# Side-chain swaps in a nanobody against a Type II/IV secretion system protein

The target is a Type II/IV secretion system protein from Sulfobacillus thermosulfidooxidans.

Target sequence: MTTTVSLSMWDLVDQQILSAETAYRLVTHVRQHHRLLVTGSSGTGKTTLLRALLHESLMPDQSVVIVQPLNEWPSLPGARDLRITGPLTMSTLDLVQTISPDYVIIDHEGDGSEILHAVVHHPYPGLLMTWNTGIQRDPAILKAWDLVVRCSRDVHYRRTVEIIHDMAIDNL

Starting nanobody, numbered sequentially along the chain: QVQLVESGGGLVQPGGRLRLSCAASGFNVGRTNMQWYRQSPGTERELVAAILTFIDEPDYGDSVKGRFTISRDNAKTTVYLEMNSLKPEDTATYYCSAYYGGVQYWGRGTQVTVSS

Predicted starting complex, target first:
């Protein structure tokens, strides 16, 4: 059986995209079904990071709903997954809440705060969402996320991952 | 080629103990999430224990906490399930499982029967 080979969290650590300690923090949050926002420009590895985190964290009996604008996510063998392809709308968010999966993936390229505010009205646990631009440091938006990371490239085009908000630490 | 081979099952009296082994090959056991599952006829497969990467503590099903211990020996590429204080309700086929390369692999299972 041929499967889509994606980079593991250990691959990302070995490539020095993030430290083992940062990987530990990320995986711990995801396994606790916390809410993660991954920010950064196109080509900085946001989707790669989400796939690695899900691969590392997902157990065989868990369900995943993937909301994507185009059908780009590979199959997730060993898990129950459901794909919703198309624009992200309030009725899509309501449907996902009704399905009540163990994880929700929103691999989205939105450009306005309306979608981030919509996520506040749908506080599912286990949400992993991408965002192509930086987020405002608005406390109301930050409260919606247990963890916010930034994917970027340095001057040598090497990918990096940085935690910029961690509710377990920052709200103590 | 990924292989998972369970052994150590058998017939034991209530209150007894068994040690299951899962010999693994084709991947790095120390960098892979490994689990034990069990299934009785007419029931769904249930998680018994998991030994995970990036987390120090194993995870256990509620019905086995305090009685079962999962461990791993990277040098022998083997995962163990130490089962103590066995009860008739622990009777099941026990499966070793590994999630590797986006694929969930399963062994063929080993039978544990707890009966007087």
């Amino acid at each position: 059986m041929t499967t889509t080979v994606s980079l593991s969290m250990w691959d990302l650590v070995d490539q020095q995209i993030l430290s083992a300690e940062t990987a530990y923090r990320l995986v711990t949050h995801v396994r606790q079904h916390h809410r993660l926002l991954v920010t950064g420009s196109s080509g900085t590895g946001k989707t790669t990071l989400l796939r690695a985190l899900l691969h590392e964290s997902l157990m065989p009996d868990q369900s995943v709903v993937i909301v994507q604008p185009l059908n780009e996510w590979p199959s997730l063998p060993g898990a129950r997954d459901l794909r919703i392809t198309g624009p992200l709308t309030m009725s899509t968010l309501d449907l996902v809440q009704t399905i009540s999966p163990d994880y929700v993936i929103i691999d989205h390229e939105g450009d306005g705060s309306e979608i981030l505010h919509a996520v506040v009205h749908h506080p599912y646990p286990g949400l992993l969402m991408t965002w192509n631009t930086g987020i405002q440091r608005d406390p109301a938006i930050l409260k919606a996320w247990d963890l916010v990371v930034r994917c970027s490239r340095d001057v040598h085009y090497r990918r990096t991952v940085e935690i910029i908000h961690d509710m377990a630490i920052d709200n103590l | 080629q990924v292989q998972l081979v369970e052994s150590g099952g058998g017939l034991v009296q209530p209150g007894g103990r068994l040690r299951l082994s899962c010999a693994a090959s084709g991947f790095n056991v120390g960098r892979t999430n490994m689990q034990w599952y069990r299934q009785s006829p007419g029931t769904e497969r249930e998680l018994v224990a998991a030994i995970l990467t990036f987390i120090d503590e194993p995870d256990y099903g509620d019905s086995v906490k305090g009685r079962f211990t999962i461990s791993r020996d990277n040098a022998k590429t083997t995962v163990y399930l130490e089962m103590n204080s066995l009860k008739p309700e622990d009777t099941a086929t026990y499966y070793c499982s590994a999630y590797y390369g986006g694929v969930q692999y399963w062994g063929r299972g080993t039978q544990v029967t707890v009966s007087s």

All structures and binding changes described here are computed predictions, not measurements.

## 1. F54Y

The binder's Phe54, in CDR2, nestles among target Met9, Trp10, Ala23, Tyr24, Val27 and Glu56. Is F54Y likely to strengthen binding?

No, it is predicted to weaken binding greatly, and the starting design remains the running best. The variant cannot be placed reliably on the target. Tyrosine adds only a hydroxyl, which suggests that this largely hydrophobic pocket resists extra length or polarity.

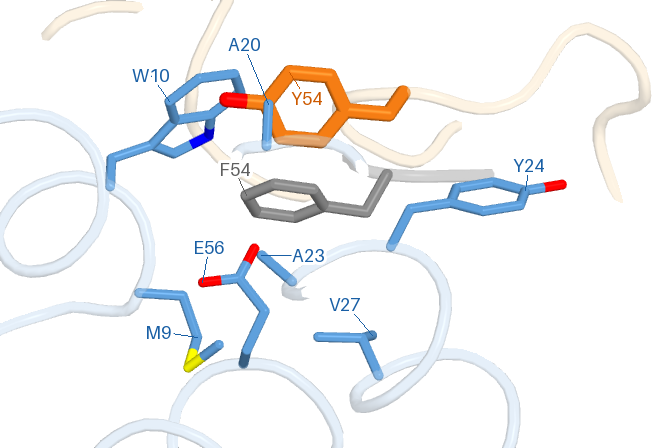
F54Y laid onto the earlier design's pose, with the old side chain gray, the new one orange and target residues blue, including Met9, Trp10, Ala23 and Val27. Each close-up shows one of several predicted models, with close polar atoms joined by dashes; the description keeps to bonds found in a majority of the models.

## 2. L52F

The binder's Leu52, in CDR2, rests against target Arg31. Would dropping L52F from the panel mean missing a better binder?

Yes, it is predicted to bind better and becomes the running best. Phe52 keeps the contact with target Arg31 and also reaches target Met59, while binder Asp59 gains a salt bridge to that arginine. The broader ring probably fills the space between these target side chains more fully.

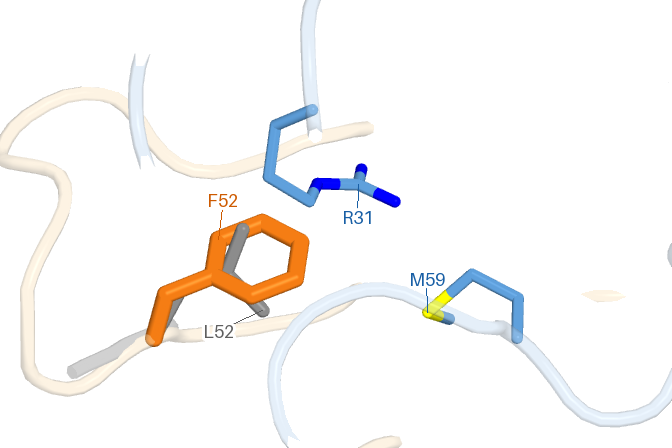
L52F beside target Arg31 and Met59.

## 3. A50V

The binder's Ala50, in CDR2, touches target Met59. What consequence does A50V have for binding?

Predicted binding becomes weaker, so alanine stays. Val50 still meets target Met59, and contacts appear between binder Leu47 and target Pro60 and between binder Asp59 and target Met59. These gains do not explain the decline, though a branched side chain may fit awkwardly here.

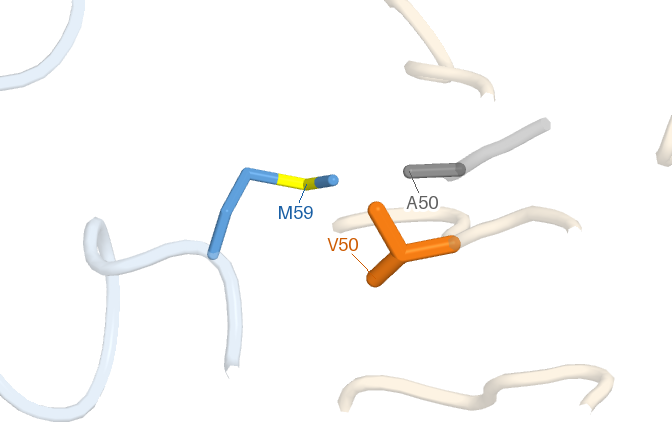
A50V beside target Met59.

## 4. I55D

The binder's Ile55, in CDR2, lies against target Val27 and Arg31. True or false: the I55D variant would outperform the running best.

False, it is expected to underperform and is set aside. Asp55 touches target Tyr24 and forms a salt bridge with target Arg31, but the Val27 contact disappears, as does binder Asp59's bridge to the arginine. The swap seems to trade one ion pair for another while giving up hydrophobic packing.

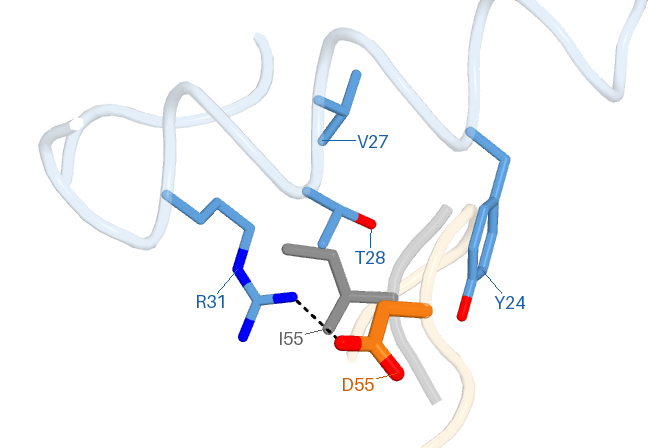
I55D with target Tyr24, Val27, Thr28 and Arg31.

## 5. R31Q

The binder's own Arg31, in CDR1, leans on target Trp10 and forms a salt bridge with target Asp14. What is R31Q likely to do to binding?

It is predicted to diminish binding sharply, so arginine is retained. No dependable bound arrangement emerges. Glutamine is shorter and neutral, so it cannot supply the salt bridge and probably covers the tryptophan ring less well.

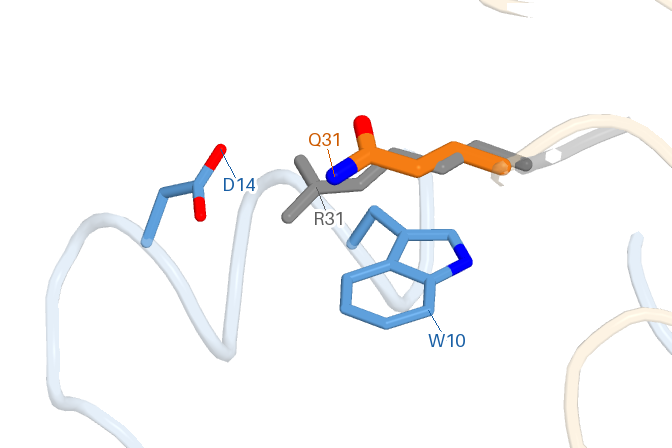
R31Q with target Trp10 and Asp14.

## 6. F54L

The binder's Phe54 still occupies the pocket lined by target Met9, Trp10, Ala23, Tyr24, Val27 and Glu56. Does F54L weaken or strengthen the binder's grip?

It strengthens the modelled grip and joins L52F in the running best. Leu54 keeps target Met9, Trp10, Ala23 and Glu56, while binder Ile55 picks up target Tyr24 and binder Thr53 loses its hydrogen bond to target Glu56. A smaller aliphatic side chain may settle into the pocket more comfortably than a rigid ring.

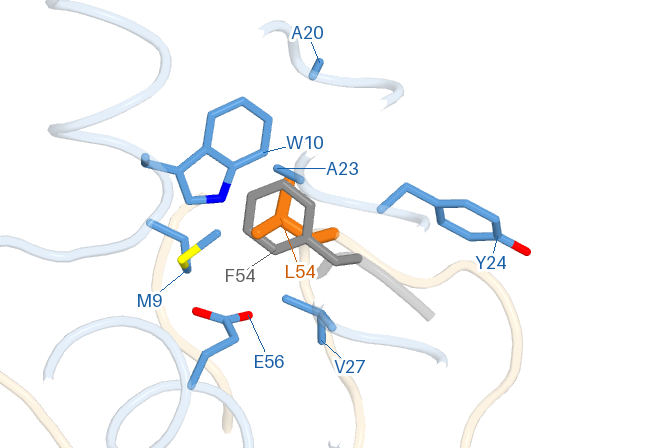
F54L among target residues including Met9, Trp10, Ala23 and Glu56.

## 7. V29F and I55V

The binder's Val29, in CDR1, makes no lasting target contact, while its Ile55 touches target Tyr24, Val27 and Arg31. Are V29F and I55V together likely to strengthen binding?

No, predicted binding is much weaker, and the pair is not carried forward. Phe29 stays off the target and Val55 keeps the same partners, but the binder shifts, and its Glu57 gains a backbone hydrogen bond to target Arg31. The shift may underlie the loss, though this variant alone cannot assign it to either swap.

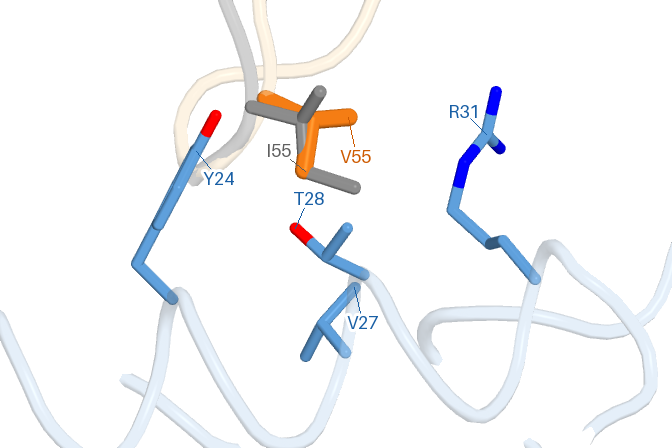
I55V with target Tyr24, Val27, Thr28 and Arg31.

## 8. T53A and Y99K

The binder's Thr53, in CDR2, hydrogen-bonds to target Trp10, and its Tyr99, in CDR3, rests on target His55 and Pro77. Would leaving out the variant with T53A and Y99K mean missing a better binder?

No, computed binding declines, so the running best stands. Ala53 only grazes target Trp10 and Glu56. Lys99 keeps target His55 and hydrogen-bonds to the backbone of target Leu58 but loses Pro77, and binder Leu54 parts from target Ala23. The lost interactions may outweigh the new bond, with either swap potentially responsible.

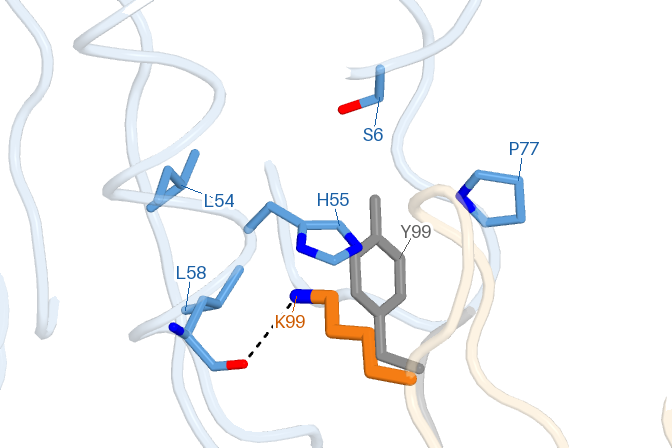
Y99K with target residues including His55, Leu58 and Pro77.

## 9. T53A

The binder's Thr53 still has its hydrogen bond to target Trp10. What consequence does T53A alone have for binding?

Predicted binding becomes far weaker, and the variant is discarded. No trustworthy complex is found. In this sequence, threonine may help hold CDR2 in place through its hydrogen bond or its bulk. The milder loss alongside Y99K suggests that the cost depends on other residues.

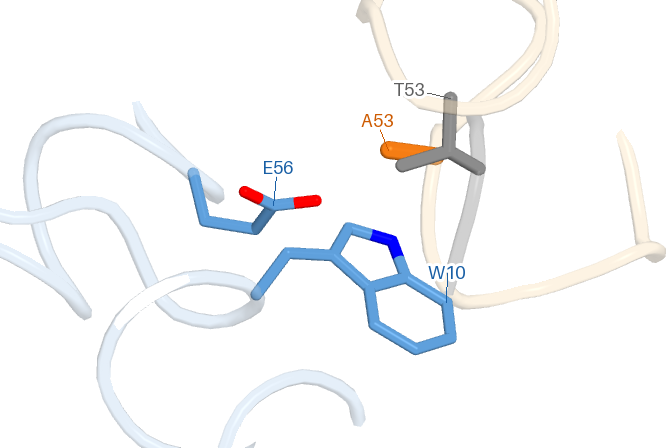
T53A with target Trp10 and Glu56.

## 10. N33D and I55V

The binder's Asn33, in CDR1, hydrogen-bonds to the backbone and side chain of target Glu56, and its Ile55 meets target Tyr24, Val27 and Arg31. True or false: the variant with N33D and I55V would outperform the running best.

False, it is predicted to fall far short and is dropped. Its placement is too uncertain for contacts to be read. Repulsion between binder Asp33 and target Glu56 is a plausible cause, although neither swap is isolated here.

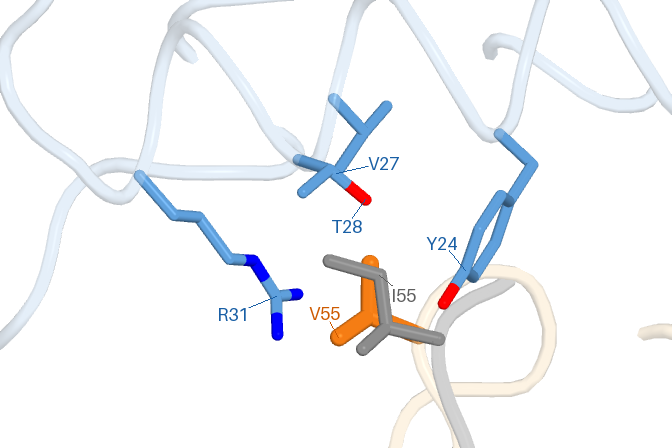
I55V near target Tyr24, Val27, Thr28 and Arg31.

## 11. V29F

The binder's Val29 has no stable partner on the target. What is V29F alone likely to do to binding?

It is expected to diminish binding greatly, leaving the running best unchanged. Phe29 also finds no partner, yet the binder shifts and its Asn33 loses the hydrogen bond to the backbone of target Glu56. The bulky ring may act indirectly, disturbing the loops as they are packed in this sequence. This swap could therefore account for the loss in variant 7.

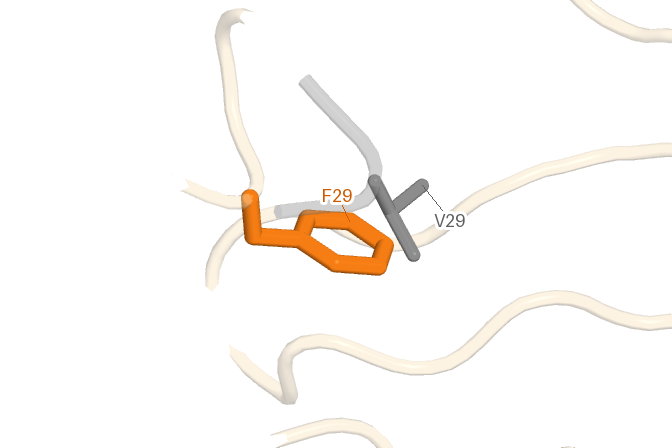
V29F, with no target residue close enough to be drawn.

## 12. L54K

The binder's Leu54 sits against target Met9, Trp10, Ala23 and Glu56. Does L54K weaken or strengthen the grip?

It weakens the predicted grip severely, so leucine stays. The variant finds no convincing position on the target. Although target Glu56 is nearby, burying a charge among mostly hydrophobic neighbours probably costs more than an ion pair could repay.

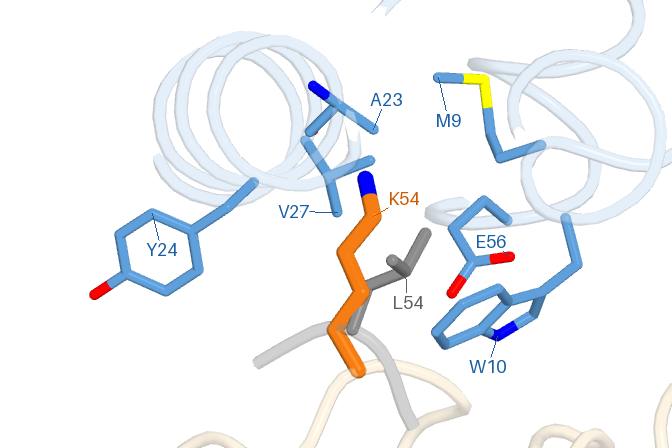
L54K laid onto the earlier design's pose, with target residues including Met9, Trp10, Ala23 and Glu56.

## 13. V29F and T53A

In the running best, binder Val29 lacks a steady target contact and binder Thr53 hydrogen-bonds to target Trp10. Are V29F and T53A together likely to strengthen binding?

Yes, predicted binding improves, and both enter the running best even though each alone is very damaging. Phe29 remains off the target, and Ala53 just brushes Trp10. Binder Arg31 gains a backbone hydrogen bond to target Trp10, binder Leu47 reaches target Asp61, and binder Phe52 reaches target Ser57. Binder Asn33 loses its bond to the side chain of target Glu56.

One possible explanation is that the smaller residue at position 53 compensates for the larger one at 29, letting the loops settle differently.

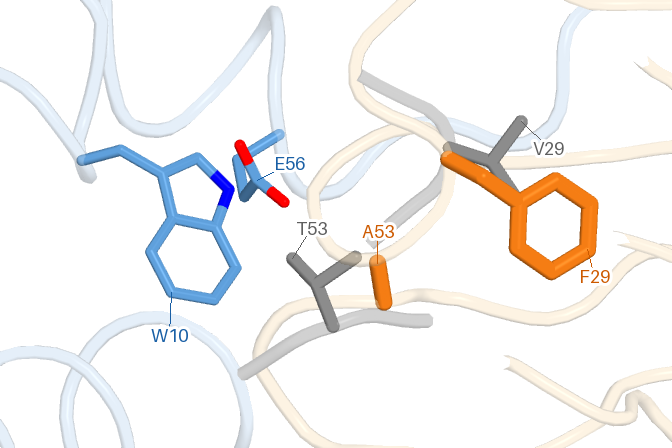
T53A and V29F with target Trp10 and Glu56.

## 14. R31Y

The binder's Arg31 now lies against target Trp10, makes a backbone hydrogen bond to it and pairs with target Asp14. Would skipping R31Y mean missing a better binder?

No, predicted binding falls steeply, and arginine is kept. No reliable complex emerges. Tyrosine could in principle stack on tryptophan, but like glutamine it lacks a positive charge, which points to the salt bridge as important.

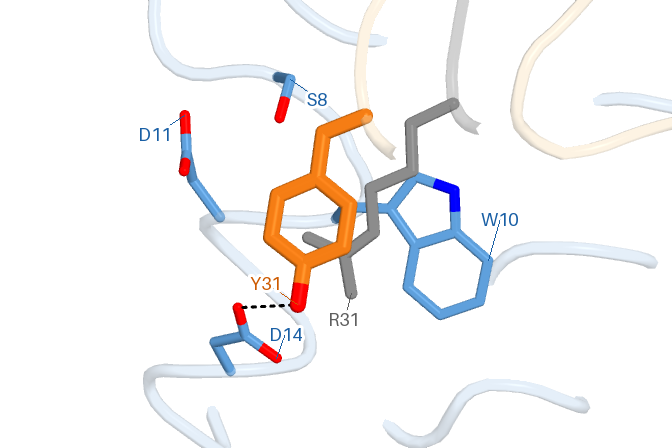
R31Y with target Ser8, Trp10, Asp11 and Asp14.

## 15. L54M and I55V

The binder's Leu54 now touches target Trp10, Ala23, Tyr24, Val27 and Glu56, and its Ile55 touches target Tyr24 and Val27. True or false: the variant with L54M and I55V would outperform the running best.

True, it is predicted to bind better, and both swaps are kept. Met54 gains target Met9 and gives up Tyr24, while Val55 keeps isoleucine's partners. Binder Glu57 gains a salt bridge to target Arg31, and binder Tyr37 loses contact with target Pro60. Flexible methionine may follow the pocket's shape well, but the gain cannot be credited to either swap alone.

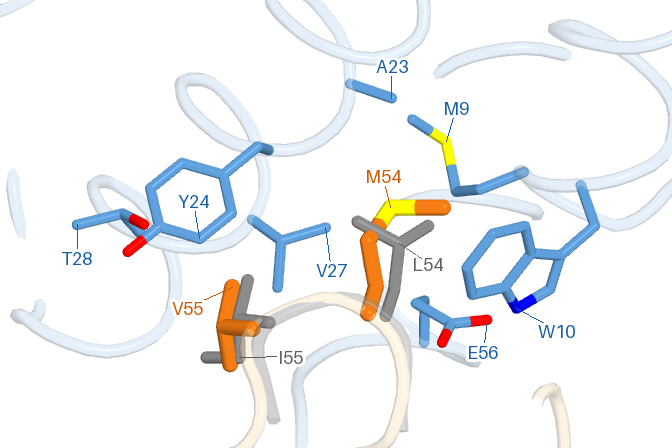
L54M and I55V with target residues including Met9, Trp10, Tyr24 and Val27.

## What this target wants from a binder

The best design overall is variant 15, which carries V29F, L52F, T53A, F54M and I55V. It is predicted to bind far better than the starting nanobody, with a confidently modelled interface.

Its sequence: QVQLVESGGGLVQPGGRLRLSCAASGFNFGRTNMQWYRQSPGTERELVAAIFAMVDEPDYGDSVKGRFTISRDNAKTTVYLEMNSLKPEDTATYYCSAYYGGVQYWGRGTQVTVSS

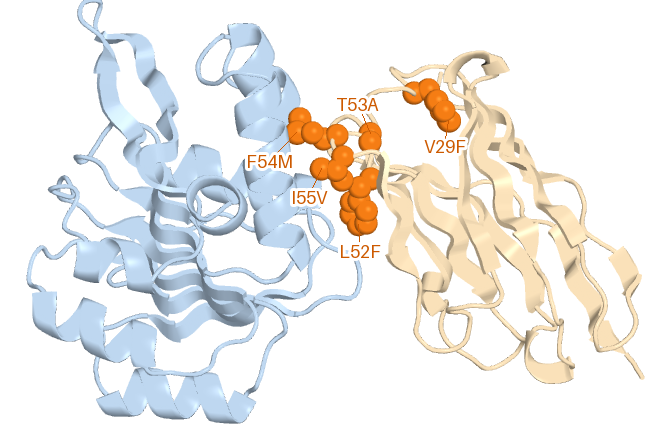
The whole final complex, with the target pale blue, the binder pale orange and the side chains that differ from the start as orange spheres.

The predictions favor a hydrophobic centre in CDR2. Binder position 54 does best with leucine or methionine in the pocket around target Trp10 and Ala23. Position 52 suits phenylalanine spanning target Arg31 and Met59, position 55 suits isoleucine or valine against target Tyr24 and Val27, and position 50 prefers alanine to valine.

Around this centre, they favor complementary polar groups: binder Arg31 with target Trp10 and Asp14, neutral binder Asn33 with the backbone of target Glu56, and binder Glu57 and Asp59 with target Arg31. Further packing comes from binder Gln35 and Leu47 on the target loop around Pro60, and from binder Tyr99 on target His55 and Pro77.

The predictions argue against tyrosine or lysine at binder position 54, aspartate at 55 and possibly at 33, and losing the arginine at 31. They favor Phe29 and Ala53 as a pair, and disfavor introducing either without the other.